Researcher: The target is a bacterial phenylacetic acid degradation protein: MSQQLPGLAELQATTIGLLPETLGLRFTAAAPDKIVAELPVTRALCTQPGTLHGGAIMAFADTLGAYGTALNLPEGAGTTTIESKTNFFARGIEGEKVIGECTPLHLRRRTMVWQTRVTRADGTLVAQITQTQIVLPPAKRPR

The starting nanobody is: EVQLVESGGGLVQAGGSLRLSCVASGIILEDHRMAWYRQPPGNERDWVATIFRDRTAYADSVKGRFTVSRDNAKNTLYLQMNSLEPEDTATYYCWDNNTRIWGQGTLVTVSS

Where do they meet?

Modeller: Near the target's N-terminus. All structures and binding effects here are computed, not measured, and numbering is sequential along each chain, not an antibody scheme. In the binder's framework, E44 and R45 meet target Q4, Y37 hydrogen-bonds to E10, and W47 lies against helical A9, E10 and A13. The binder's CDR1 and CDR2 reach target A13, T14, loop residues I16 and G17, and E21.

Researcher: What does R33->Y + T50->N do? Binder R33 rests on target T14, and T50 on A13.

Modeller: The mutant is predicted to bind much more weakly, with no reliable placement on the target. A rigid ring at 33 or an amide beside the small, nonpolar A13 may fit poorly.

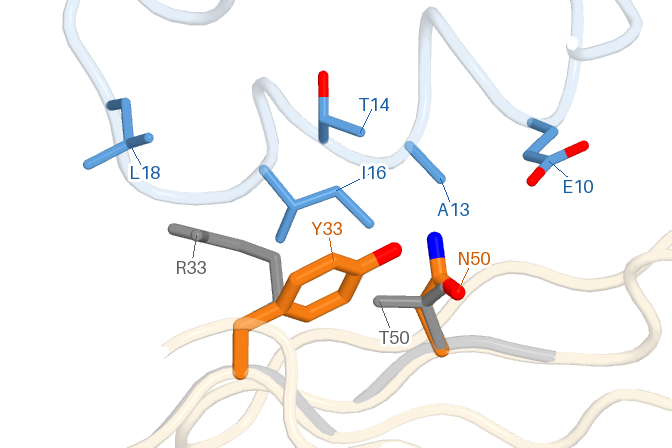
R33->Y + T50->N overlaid on the earlier pose, with old side chains gray, new ones orange, and target E10, A13, T14, I16 and L18 blue. In every panel, a dashed line is a polar contact in that particular model; the text goes by what most predictions agree on, which may be fewer bonds.

Researcher: And F52->L + R55->Y + T56->E? All three touch target I16, T56 only faintly. F52 also covers G17, and R55 forms a salt bridge with E21.

Modeller: Predicted affinity decreases sharply, and the pose is uncertain. Tyrosine cannot supply the charge that pairs with E21, which is one plausible cause.

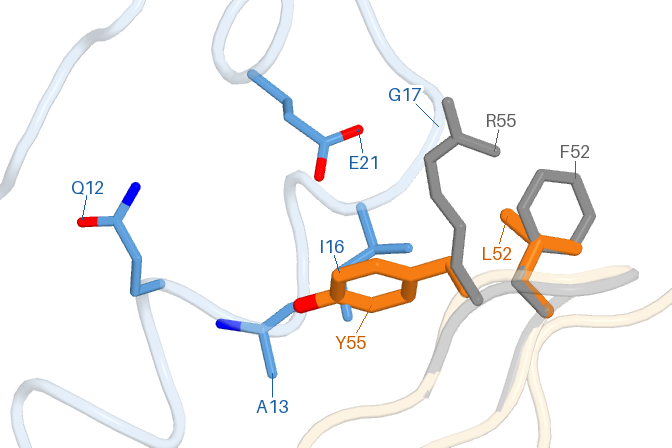
R55->Y and F52->L overlaid on the earlier pose, by target I16, G17 and E21.

Researcher: How about T50->Q + F52->Y + R55->H, at the contacts with target A13, I16, G17 and E21?

Modeller: It is predicted to bind far more weakly, without a dependable pose. Histidine is shorter than arginine and mostly neutral, while glutamine may crowd A13.

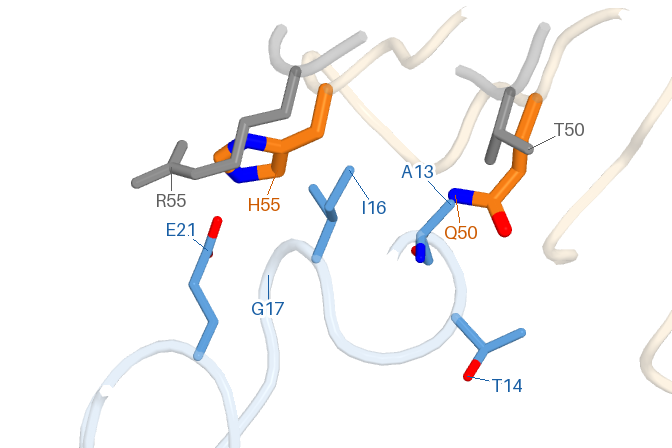
R55->H and T50->Q near target A13, I16 and E21.

Researcher: What about F52->W + T56->K, where the old residues meet target I16 and, for F52, G17?

Modeller: Predicted affinity decreases greatly and no clear pose emerges, even with R55 retained. Tryptophan may be too large against this loop, though the lysine could also be responsible.

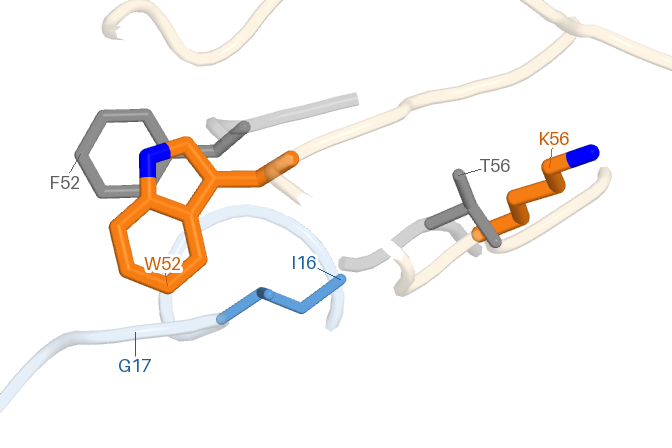
F52->W + T56->K beside target I16 and G17.

Researcher: Take R33->K + R55->F + A57->D. The arginines contact target T14, I16 and E21, and A57 grazes A13 and I16.

Modeller: This mutant is predicted to bind much more weakly, and its placement is unresolved. It gives up the salt bridge partner and brings a charge near nonpolar side chains, either of which could hurt.

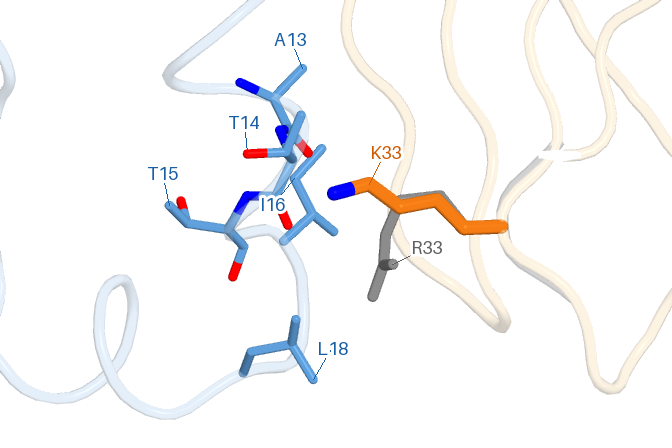
R33->K overlaid on the earlier pose, by target T14, I16 and L18.

Researcher: And R33->F + T50->V + F52->Y, which face target T14, A13 and the I16–G17 pair, respectively?

Modeller: Predicted affinity decreases steeply, with no trustworthy pose. Valine is about threonine's size, so the new ring or the added hydroxyl may be the obstacle, but nothing separates the three.

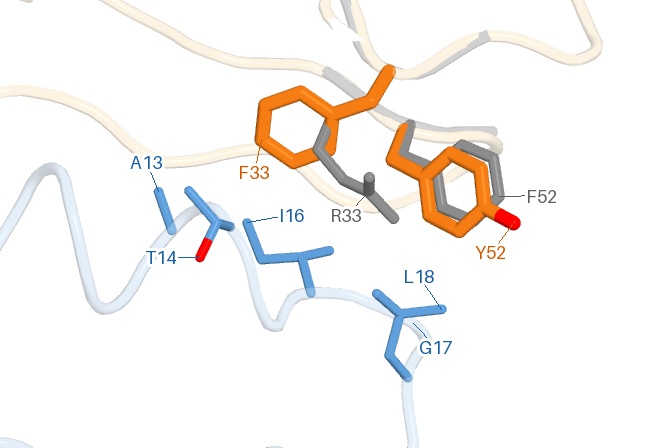
R33->F and F52->Y overlaid on the earlier pose, by target T14, I16 and G17.

Researcher: What happens with F52->N, replacing the ring over target I16 and G17?

Modeller: It is predicted to bind more tightly and becomes the best design so far. The pose shifts, and N52 keeps contact with I16 while hydrogen-bonding to its backbone. A small amide probably suits the loop's exposed backbone, to which phenylalanine's ring offers no such bond.

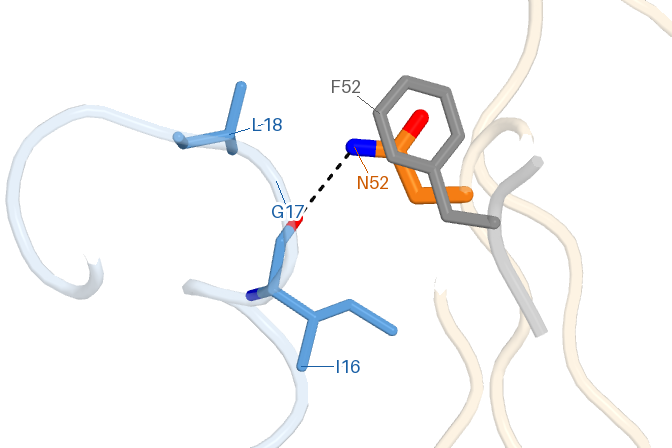
F52->N beside target I16, G17 and L18.

Researcher: With N52 in place, what about I27->M + H32->F + I51->Y? I27 and H32 brush target P142, and I51 brushes I16.

Modeller: Predicted affinity decreases substantially. M27 and F32 make no lasting contact, and Y51 stays marginal. Binder R33 moves from target T14 to L18, while R45 gains M1 and T50 gains A13. The larger side chains may reshape the binder's loops, but the contacts give no clear cause.

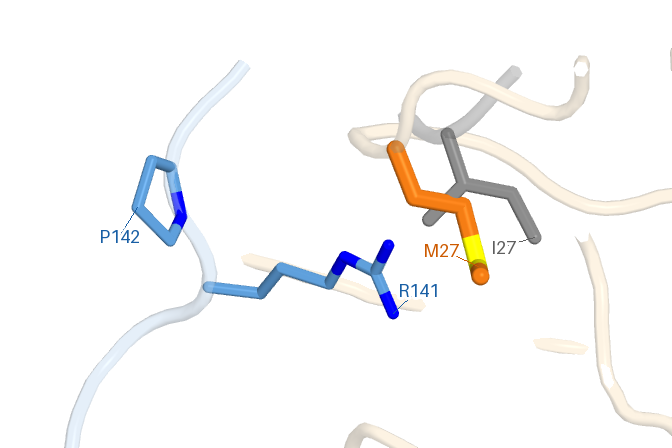
I27->M near target R141 and P142.

Researcher: And R55->I + T99->S + R100->S? R55 holds target I16 and E21, T99 leans on P142, and R100 skims G76 and A77.

Modeller: The mutant is predicted to bind far more weakly and has no settled pose. The loss of R55's charge is again a suspect, although CDR3 changes too.

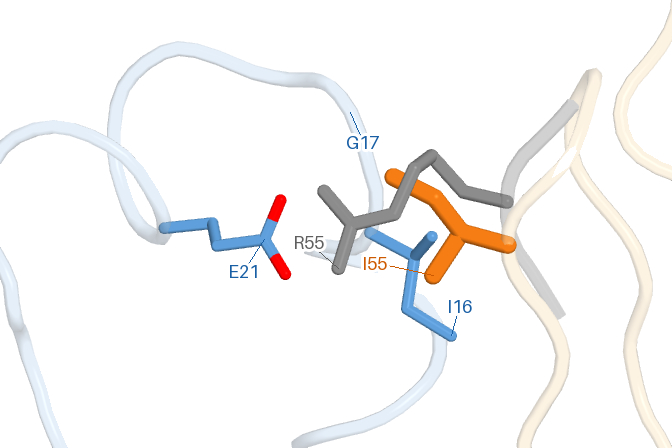
R55->I near target I16, G17 and E21.

Researcher: What of T50->D + T56->S? Both threonines lightly touch target I16, and T50 also A13.

Modeller: Predicted affinity decreases a great deal, leaving the pose in doubt. Aspartate seems the likelier cause, since burying a charge against nonpolar residues is costly.

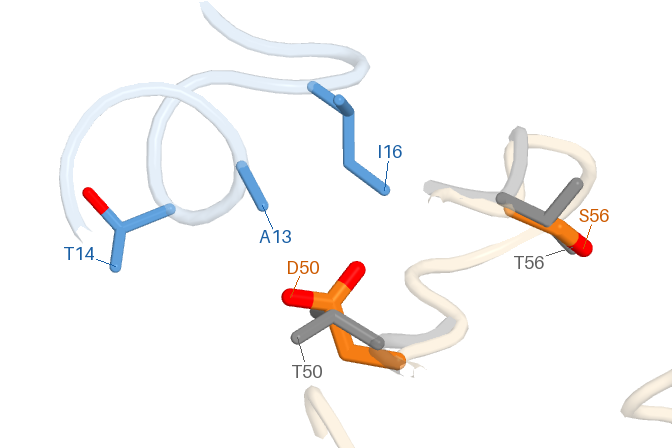
T50->D + T56->S overlaid on the earlier pose, by target A13, T14 and I16.

Researcher: How does G26->Q + D31->N + T99->F fare? G26 grazes target P142, T99 rests on it, and D31 has no stable partner.

Modeller: Predicted affinity increases, making this the best design so far. None of the new side chains holds a target contact, though binder T50 settles against A13. The benefit may be indirect, and the contacts cannot assign it to one substitution.

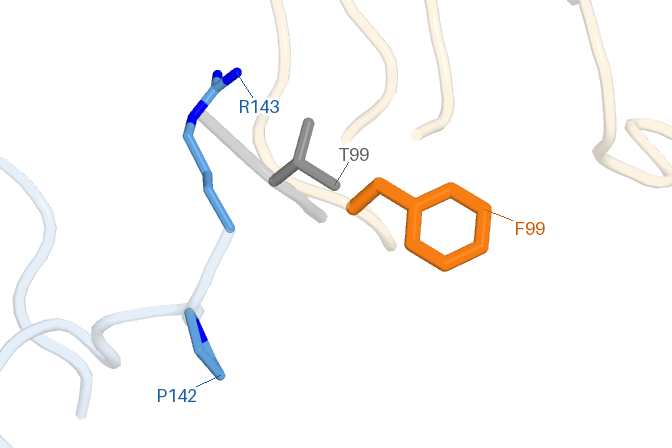
T99->F near target P142 and R143.

Researcher: And R33->M + N97->H? R33 now lies on target T14 and hydrogen-bonds to its backbone, while N97 has no regular contact.

Modeller: This mutant is predicted to bind more tightly and takes over as the best design so far. The hydrogen bond goes, but M33 touches T14 and L18, and H97 also reaches T14. Flexible methionine and the histidine ring may together cover that patch better.

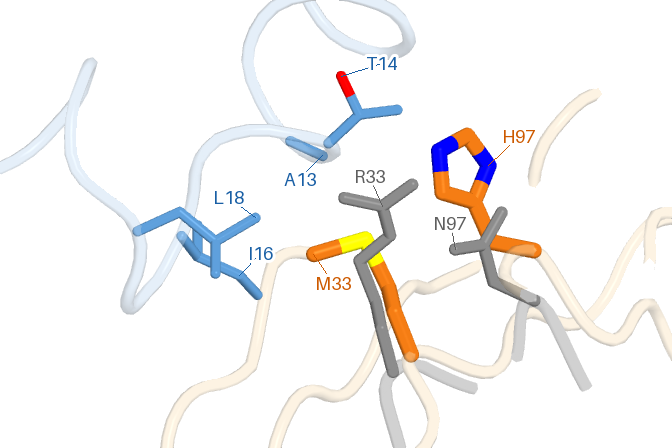
R33->M + N97->H around target A13, T14, I16 and L18.

Researcher: What about Q26->G + N52->F + H97->F? Q26 brushes target R143, N52 bonds to the I16 backbone, and H97 meets T14.

Modeller: Predicted affinity is about unchanged, so these are not kept. G26 has no steady contact, F97 keeps T14, and F52 trades the hydrogen bond for packing against I16, G17 and L18, while binder M33 loses L18. Asparagine's advantage may depend on its surroundings, or the other substitutions may compensate.

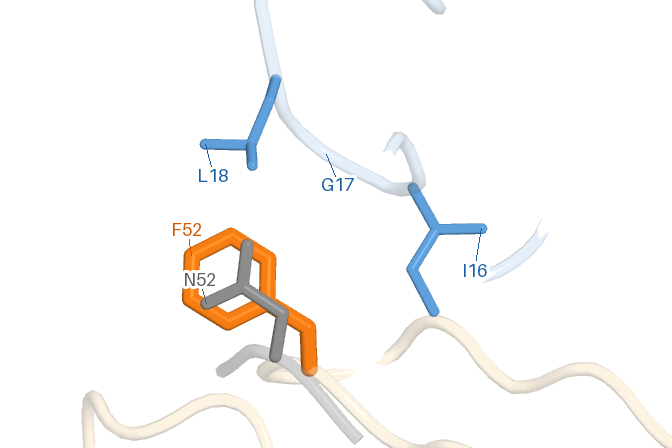
N52->F beside target I16, G17 and L18.

Researcher: And I51->L + A57->I + I101->Y? I51 skims target I16, A57 sits against A13 and I16, and I101 grazes R141.

Modeller: It is predicted to bind about as tightly, and is set aside. L51 and I57 keep the same partners, Y101 has none, and binder M33 loses L18. Position 57 apparently has room for a larger nonpolar group.

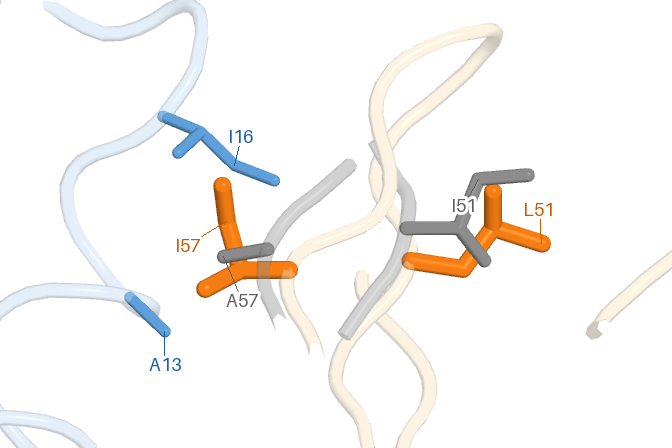
A57->I and I51->L near target A13 and I16.

Researcher: What does T56->Y do, given threonine's faint contact with target I16?

Modeller: Predicted affinity stays roughly level, so threonine remains. Tyrosine touches I16 just as lightly, suggesting that this side chain lies at the interface's edge.

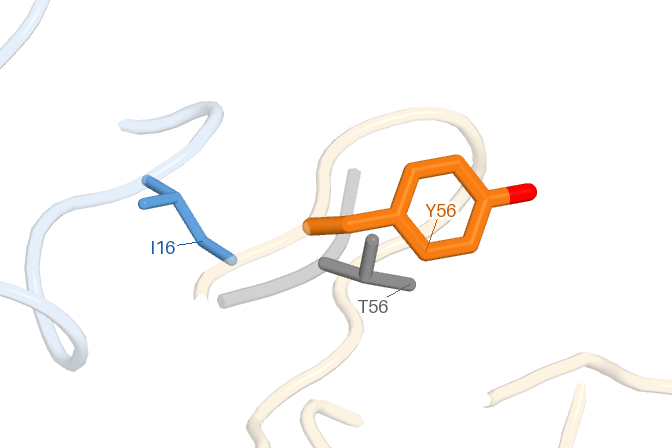
T56->Y beside target I16.

Researcher: And Q26->G + T56->Q + R100->K? Their contacts are all light: Q26 with target R143, T56 with I16, and R100 with A70, L73 and A77.

Modeller: Predicted affinity increases, and this becomes the best design so far. Q56 still grazes I16, G26 and K100 have no stable partners, and binder M33 loses L18. These contacts do not explain the gain.

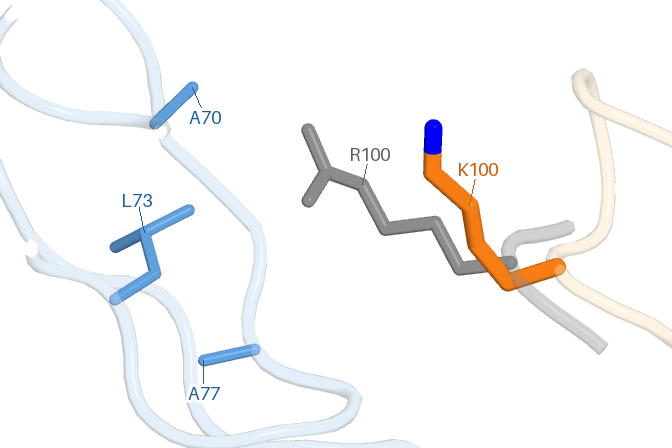
R100->K near target A70, L73 and A77.

Researcher: Which design is best overall?

Modeller: That one, which is predicted to bind much more tightly than the start, with a confidently modelled interface. It carries D31->N + R33->M + F52->N + T56->Q + N97->H + T99->F + R100->K, with position 26 back to glycine.

Its sequence is: EVQLVESGGGLVQAGGSLRLSCVASGIILENHMMAWYRQPPGNERDWVATINRDRQAYADSVKGRFTVSRDNAKNTLYLQMNSLEPEDTATYYCWDHNFKIWGQGTLVTVSS

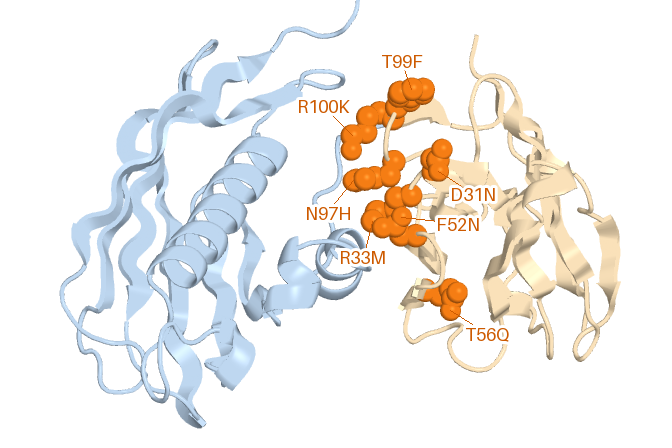
The final complex, with the target pale blue, the binder pale orange, and side chains that differ from the start as orange spheres.

Researcher: So what does this target want from a binder?

Modeller: The predictions favor close coverage of its N-terminal helix and the following loop. Binder Y37 and W47 hold target E10 and its helical neighbours, and E44 and R45 meet Q4 and M1, though none of these four was varied. The favored design has small T50 and nonpolar A57 against target A13 and I16, an amide at 52 for the I16 backbone, and R55's positive charge for E21. Flexible M33 and a ring at 97 cover target T14.

The predictions argue against replacing binder R55 or T50, and against aromatics at 33, tyrosine or tryptophan at 52, and aspartate at 57. Each of those appears only alongside other substitutions, so individual blame remains an inference.